User: A phenylalanine lies among other aromatics, beside a cluster of acids, on my target, a YopX protein domain-containing protein from Maribacter sp.

The target is: MKSQELRIGNWVDFEYGETERTYGFETQIEDAEDLVQIEHGNMKCRAIPLTKEWLEKFGFVKKTHSYTKDRISIKEQRKGYYFYHTGMEIKYVHQVQNLYYALTNEELTLKDETVIKD

The starting nanobody is: QVQLQESGGGLVQAGSSLRLACAATGSTSNIRYMGWYRQAPGKQRGMVAIISRRASTNYADSVKGRFTISRDNAKNTVYLQMNSLKPEDTATYYCHAIAYDSRSGGVKLKNYWGQGTQVTVSS

Structure prediction before any mutation:
Amino acid sequence: MKSQELRIGNWVDFEYGETERTYGFETQIEDAEDLVQIEHGNMKCRAIPLTKEWLEKFGFVKKTHSYTKDRISIKEQRKGYYFYHTGMEIKYVHQVQNLYYALTNEELTLKDETVIKD
Amino acid sequence: QVQLQESGGGLVQAGSSLRLACAATGSTSNIRYMGWYRQAPGKQRGMVAIISRRASTNYADSVKGRFTISRDNAKNTVYLQMNSLKPEDTATYYCHAIAYDSRSGGVKLKNYWGQGTQVTVSS
Repeated sequence: MKSQELRIGNWVDFEYGETERTYGFETQIEDAEDLVQIEHGNMKCRAIPLTKEWLEKFGFVKKTHSYTKDRISIKEQRKGYYFYHTGMEIKYVHQVQNLYYALTNEELTLKDETVIKD
Repeated sequence: QVQLQESGGGLVQAGSSLRLACAATGSTSNIRYMGWYRQAPGKQRGMVAIISRRASTNYADSVKGRFTISRDNAKNTVYLQMNSLKPEDTATYYCHAIAYDSRSGGVKLKNYWGQGTQVTVSS
């Protein structure tokens, strides 16, 4: 992943572990130092594929063929998820977060959030 | 530059609880993650729990609901509360940290390991 695609608060799948064994850990980018380390290749991150479970966790409500939150609608089709108004494909969790921020000036948070221990 | 010291292991009966501690010293502000790994004889070392600087946690499926990782910011210490212990939890438990190396300009993350503490759970 390129650091230009990411903002603080974006969900990514962070790789960590030993030479013989690596693990995935879905986590949020916590500060600017994380972005520097991703840009330099020291912190290896993968994008998290968007799913209906992720949309529901963000508080999107299922309609017949779409997920809607605060007048933002994402269509579900056989080949993936698409922003209703433009048809742009949305492949990853961080792209939904950034789209929502661009349109609302607010960050997506997890629905029924128990405090993410901060 | 980061040193890790574990404590709290021991011999207990199945169903009991133990609390492991890992104190970090040195360049602790560079630590991004701390966690616990375990290794039983003849097995590969496996992740048990991990906690981020902002206390985001992740657990191995085999310990979810029984183990809790937490941290004390004032002491630079992470804890593993182990409840409902089973014989299959018997292993050497290692503290682990992932930290930025400030001398390398943050170019490379480094892994740090404690010496390990033995946990033995008998029937």

Expert: That is the target's Phe25, numbering each chain sequentially rather than by an antibody scheme. The nanobody's CDR1 and CDR2 loops cover it and reach the acids Glu30, Asp31 and Asp34, while CDR3 meets Gln37, Asn42 and Met43. All structures and outcomes here come from computation, not an assay. Mutations are always in the binder, their contact partners are in the target, and each mutant is compared with the parent, the best design so far.

User: Do serine 52 to alanine and arginine 53 to serine reduce affinity?

Expert: No, predicted affinity seems steady, so the parent stays. In CDR2, Ala52 trades a hydrogen bond to Glu30 for packing on Phe25. Ser53 loses the salt bridges to Asp31 and Asp34 but bonds to Glu30, perhaps compensating.

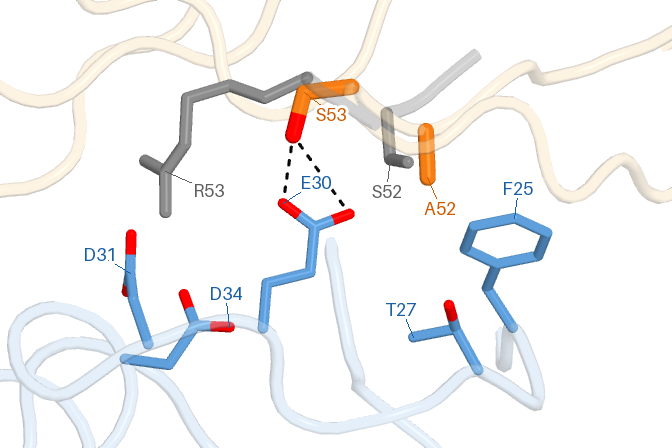
Serine 52 to alanine and arginine 53 to serine near Phe25 and Glu30, with old side chains gray, new ones orange and target residues blue. Here and below, any dashes link polar atoms that lie close in one sampled model; the discussion ignores those that don't recur across predictions.

User: Is the interaction reinforced by valine 107 to proline and leucine 109 to isoleucine?

Expert: Yes, it is predicted to be, and this becomes the parent. Pro107 keeps the backbone hydrogen bond to Asn42 and adds packing on Val36 and His40, possibly stiffening CDR3 too. Ile109 still rests on Asn42 and Met43.

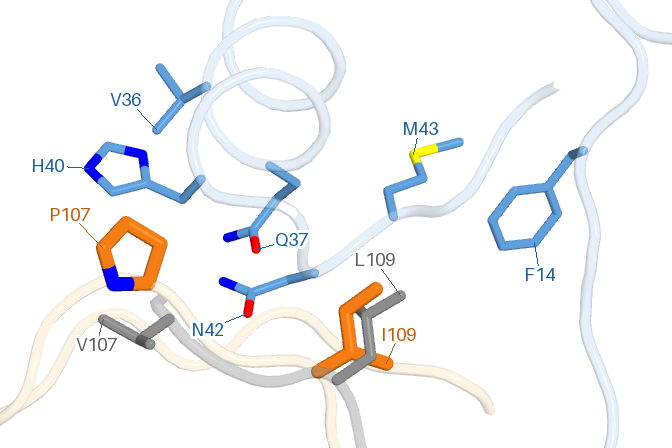
Valine 107 to proline and leucine 109 to isoleucine near Val36, His40, Asn42 and Met43.

User: With tyrosine 33 to methionine, serine 56 to threonine, proline 107 to serine and isoleucine 109 to glutamate, does it hold on as well?

Expert: Yes, about as well in the model, and the parent stays. Met33 keeps Phe25 but loses Phe14 and Met43, while Ser107 and Glu109 shed packing. Thr56 gains packing on Trp11, Phe25 and Thr27, which may offset that.

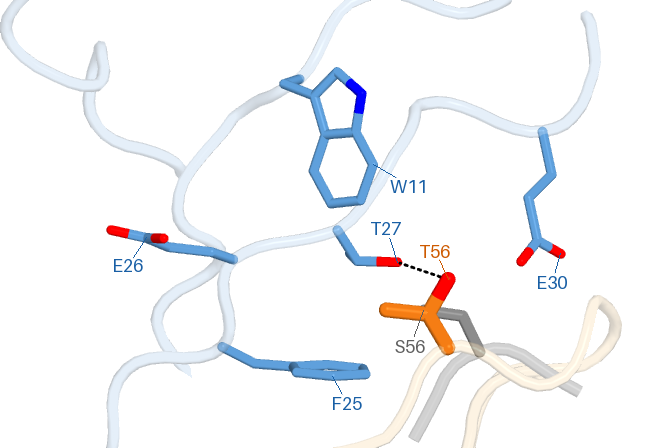
Serine 56 to threonine near Trp11, Phe25 and Thr27.

User: How do tyrosine 33 to leucine, arginine 53 to glutamate and arginine 54 to glutamine affect the favourability of binding?

Expert: Predicted favourability drops sharply, and no reliable complex emerges. Position 33 loses its ring, and both arginines that faced the acids are gone. Glu53 might repel its former partner, Asp31.

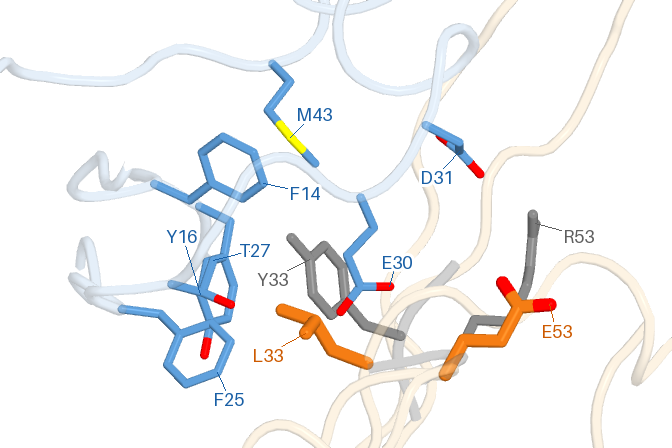
Tyrosine 33 to leucine and arginine 53 to glutamate near Phe14, Phe25 and Asp31.

User: Do arginine 32 to asparagine, serine 52 to arginine and isoleucine 109 to phenylalanine reduce affinity?

Expert: Yes, computed affinity decreases, and the binder shifts. Asn32 loses the salt bridges to Glu30 and Asp34. Arg52 reaches Asp34 and Phe109 adds Gln37, apparently without making up the difference.

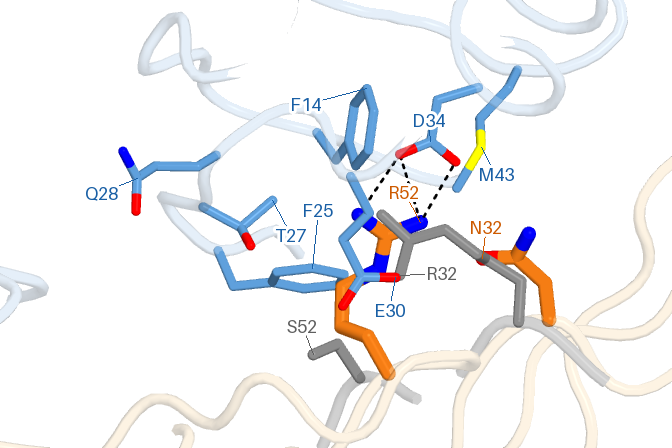
Arginine 32 to asparagine and serine 52 to arginine near Glu30 and Asp34.

User: Is the interaction reinforced by tyrosine 33 to phenylalanine, arginine 54 to lysine and serine 56 to threonine?

Expert: Yes, greatly in the prediction, making this the parent. Without the hydroxyl, Phe33 adds Tyr16 and Thr27 to its contacts with Phe14, Phe25 and Met43. Thr56 keeps the hydrogen bond to Thr27 while packing on Trp11 and Phe25, and Lys54 stays against Glu30. Fuller coverage of the aromatics is a plausible cause.

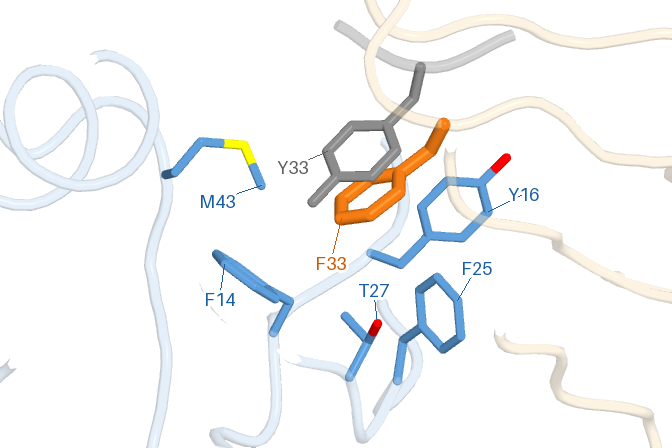
Tyrosine 33 to phenylalanine near Phe14, Tyr16, Phe25 and Met43.

User: With arginine 32 to threonine, glycine 35 to phenylalanine, tyrosine 100 to glutamate and serine 102 to alanine, does it hold on as well?

Expert: No, the predicted hold is far weaker, with no dependable pose. Arg32's salt bridges and Ser102's hydrogen bond to Glu33 are forfeited. Glu100 puts an acid where tyrosine met Glu33 and Asp34, and Phe35 may be too bulky.

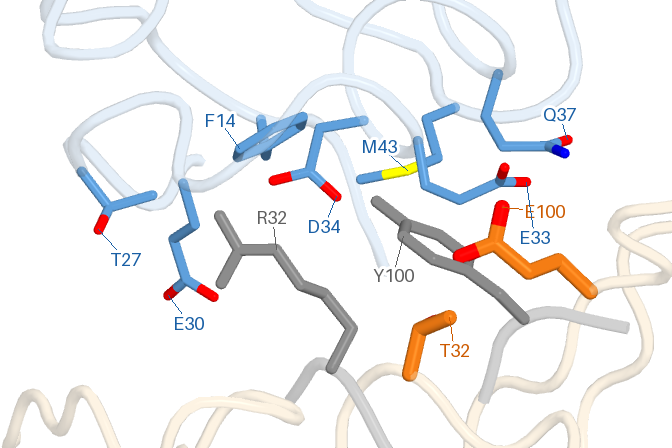
Arginine 32 to threonine and tyrosine 100 to glutamate near Glu30, Glu33 and Asp34.

User: How does favourability respond to isoleucine 51 to leucine, alanine 55 to valine and tyrosine 100 to tryptophan?

Expert: It goes down in the model. Trp100 still packs on Glu33, Gln37 and Met43 but loses the hydrogen bond to Asp34, while positions 51 and 55 remain peripheral. The binder shifts, pulling its framework Met47 off the target's Tyr23.

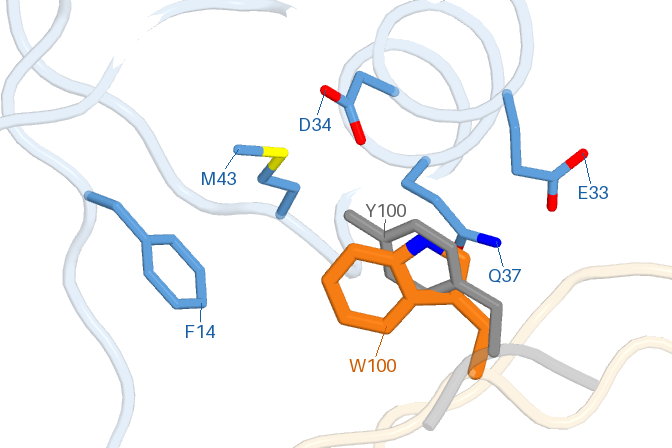
Tyrosine 100 to tryptophan near Glu33, Asp34 and Gln37.

User: Do phenylalanine 33 to tyrosine, methionine 34 to phenylalanine, isoleucine 50 to leucine and serine 52 to leucine reduce affinity?

Expert: Yes, predicted affinity falls steeply as the pose moves. Tyr33 loses Phe25, Thr27 and Met43, and Leu50 loses Tyr16. Leu52 adds bulk against Glu30, while Phe34, off the interface, might disturb the fold.

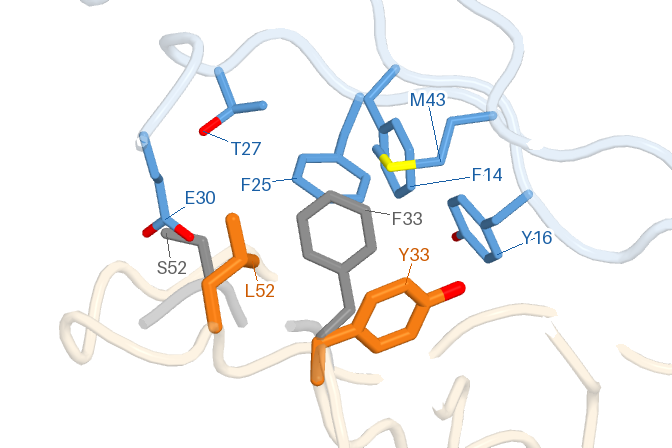
Phenylalanine 33 to tyrosine and serine 52 to leucine near Phe14, Phe25 and Glu30.

User: Is the interaction reinforced by tyrosine 100 to asparagine and isoleucine 109 to leucine?

Expert: No, it is likely left as is, and the parent stays. Asn100 only grazes Glu33 and Gln37, and Leu109 trades Asn42 for Gln37. The contacts do not explain why losing the tyrosine's packing and hydrogen bond costs so little.

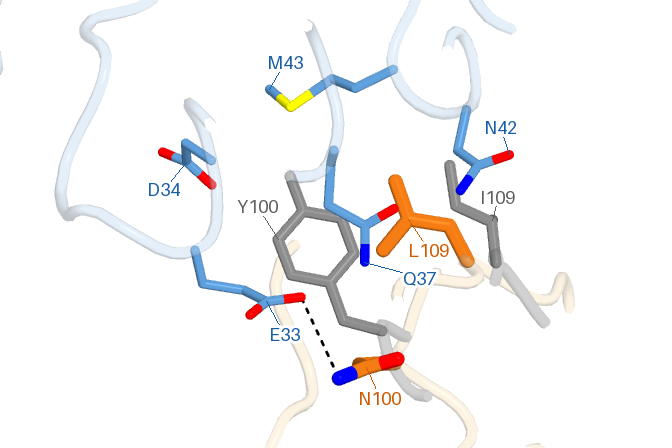
Tyrosine 100 to asparagine and isoleucine 109 to leucine near Asp34, Gln37 and Met43.

User: With serine 52 to glycine and threonine 56 to arginine, does it hold on as well?

Expert: No, it holds less well in the model. Both positions leave Phe25, and Arg56 also abandons Trp11 and Thr27 for Gln28 and Glu30. Those polar contacts seem a poor exchange for aromatic packing.

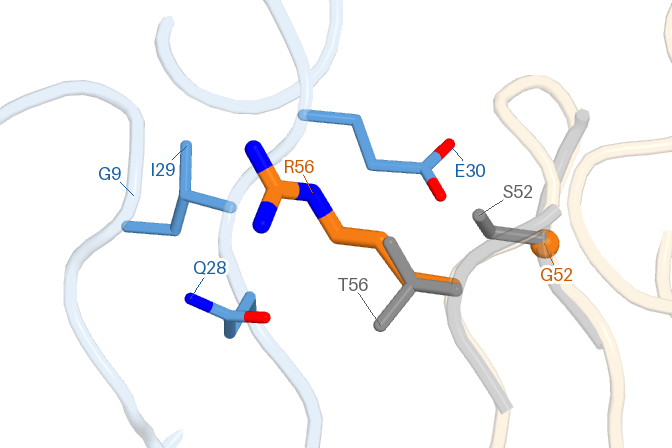
Serine 52 to glycine and threonine 56 to arginine near Gln28 and Glu30, with the old binder laid onto the new pose.

User: How is favourability affected by threonine 28 to isoleucine, threonine 56 to valine, tyrosine 59 to phenylalanine and isoleucine 109 to valine?

Expert: Computed favourability goes up, giving a new parent. Val56 keeps threonine's shape and packing on Trp11, Phe25 and Thr27, suggesting that the hydrogen bond is dispensable. Val109 adds Gln37, while Ile28 and Phe59 make no lasting contact. No single mutation can be credited.

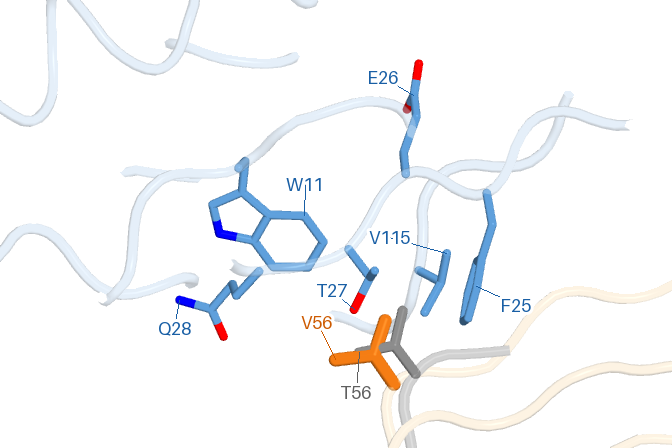
Threonine 56 to valine near Trp11, Phe25 and Thr27.

User: Do isoleucine 50 to leucine, arginine 53 to lysine and lysine 108 to threonine reduce affinity?

Expert: Yes, predicted affinity decreases. Arg53 bridges Glu30, Asp31 and Asp34, whereas Lys53 reaches only Asp31. Leu50 keeps its partners, and Thr108 swaps packing on Asn42 for a backbone bond to Gln37. Since serine was tolerated at 53 earlier, the lost bridges may be only part of the reason.

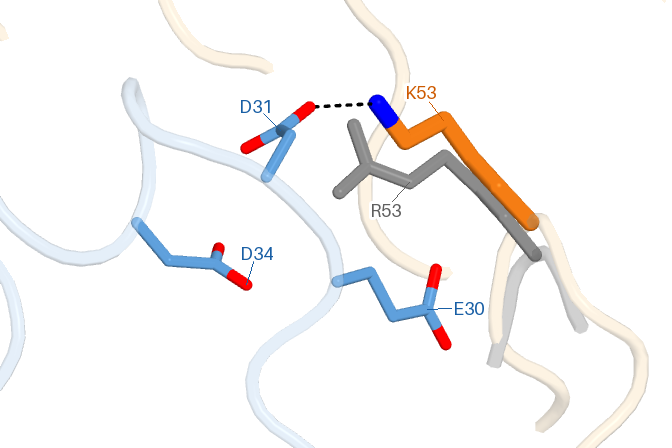
Arginine 53 to lysine near Glu30, Asp31 and Asp34.

User: Is the interaction reinforced by arginine 32 to glycine, valine 56 to alanine, phenylalanine 59 to leucine and tyrosine 100 to serine?

Expert: No, it is predicted to be severely undermined, and the pose changes. Gly32 lets go of the acids, Ala56 scarcely reaches Phe25, and Ser100 only brushes Gln37, so several anchors shrink together. Leu59 stays off the interface.

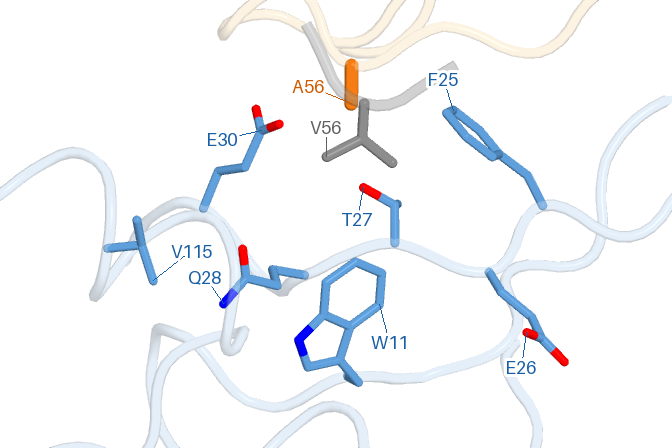
Valine 56 to alanine near Trp11, Phe25 and Thr27.

User: With serine 52 to tyrosine, threonine 57 to proline, phenylalanine 59 to valine and isoleucine 98 to phenylalanine, does it hold on as well?

Expert: No, the modelled hold is much weaker. Tyr52 packs on Phe14, Phe25 and Thr27, and Phe98 adds Met43, but position 52 loses its bond to Glu30, as does the binder's Arg32 in the shifted pose. The rings may crowd the interface, and Pro57 may distort CDR2. Val59 makes no steady contact.

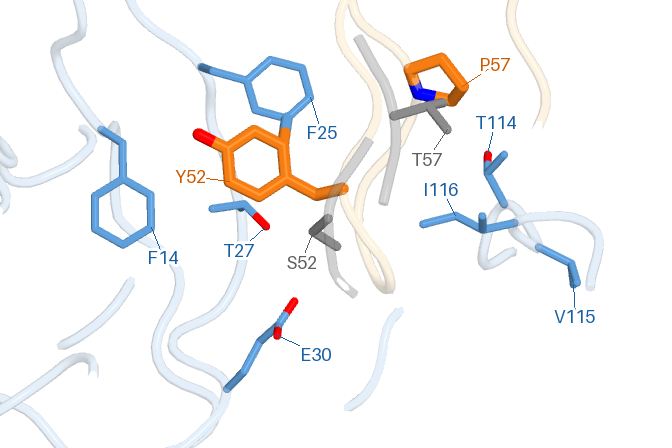
Serine 52 to tyrosine and threonine 57 to proline near Phe14, Phe25 and Glu30.

User: How does favourability change with isoleucine 50 to valine, histidine 96 to arginine, isoleucine 98 to valine and tyrosine 100 to proline?

Expert: It plunges in the prediction. Both shorter valines lose Tyr16, and Pro100 loses steady contact and may bend CDR3. Arg96 bonds to Tyr23's backbone, but the binder shifts and its Met47 leaves Tyr16 too.

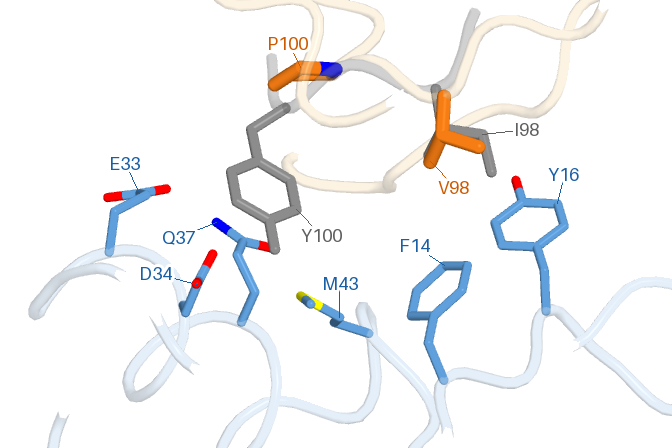
Isoleucine 98 to valine and tyrosine 100 to proline near Phe14, Tyr16 and Asp34.

User: Do arginine 32 to isoleucine, isoleucine 51 to tyrosine, threonine 57 to leucine and phenylalanine 59 to arginine reduce affinity?

Expert: Yes, predicted affinity collapses, leaving no credible complex. Isoleucine cannot replace Arg32's salt bridges or its bond to Gln28's backbone. The other positions had little contact, though they could affect CDR2's shape.

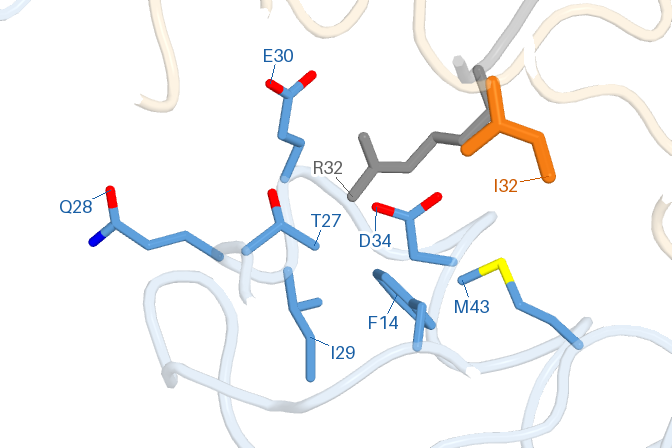
Arginine 32 to isoleucine near Gln28, Glu30 and Asp34.

User: Is the interaction reinforced by serine 52 to tyrosine, threonine 57 to methionine, phenylalanine 59 to tyrosine and tyrosine 100 to glutamine?

Expert: No, it is heavily undermined in the model, with no trustworthy pose. Tyr52 again puts a ring where serine fitted between Phe25 and Glu30, a likely problem. Gln100 removes the ring beside Asp34, while positions 57 and 59 were marginal.

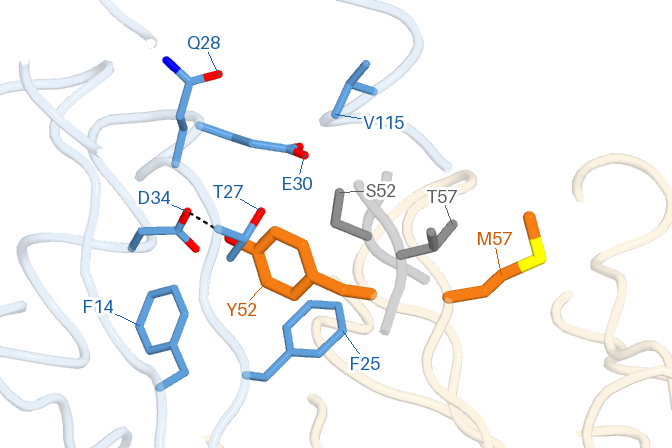
Serine 52 to tyrosine and threonine 57 to methionine near Phe25, Glu30 and Val115.

User: Which design comes out best, and what does this target want?

Expert: The best carries Ile28, Phe33, Lys54, Val56, Phe59, Pro107 and Val109. It is predicted to bind far better than the start, with a confidently modelled interface.

Its sequence is: QVQLQESGGGLVQAGSSLRLACAATGSISNIRFMGWYRQAPGKQRGMVAIISRKAVTNFADSVKGRFTISRDNAKNTVYLQMNSLKPEDTATYYCHAIAYDSRSGGPKVKNYWGQGTQVTVSS

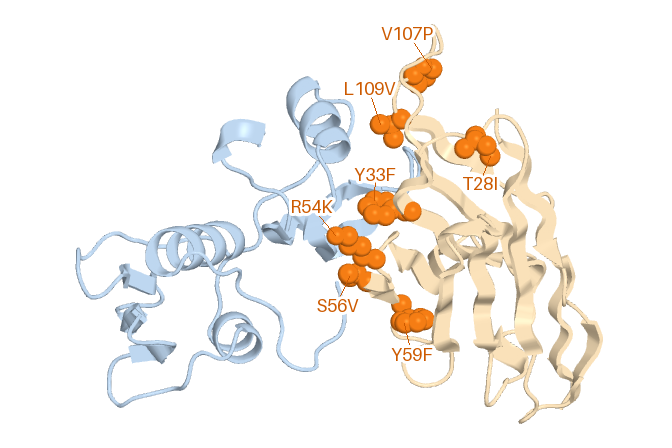
The final complex, with the target pale blue, the binder pale orange and side chains differing from the start as orange spheres.

The predictions favor nonpolar cover for the target's aromatics: Phe33 against Phe14 and Phe25, valine or threonine at 56 against Trp11 and Phe25, and Ile50 and Ile98 against Tyr16. For the acids Glu30, Asp31 and Asp34, they favor Arg32, whose every replacement came in a poorer mutant, supported by Arg53. In CDR3 they favor Pro107 and a branched aliphatic residue at 109 near Asn42 and Met43, with Tyr100 beside Asp34, although asparagine is tolerated there.

Because the mutations came in groups, these preferences are inferences. The predictions argue against bulk at 52, acids at 53 or 100, and tiny or long charged side chains at 56.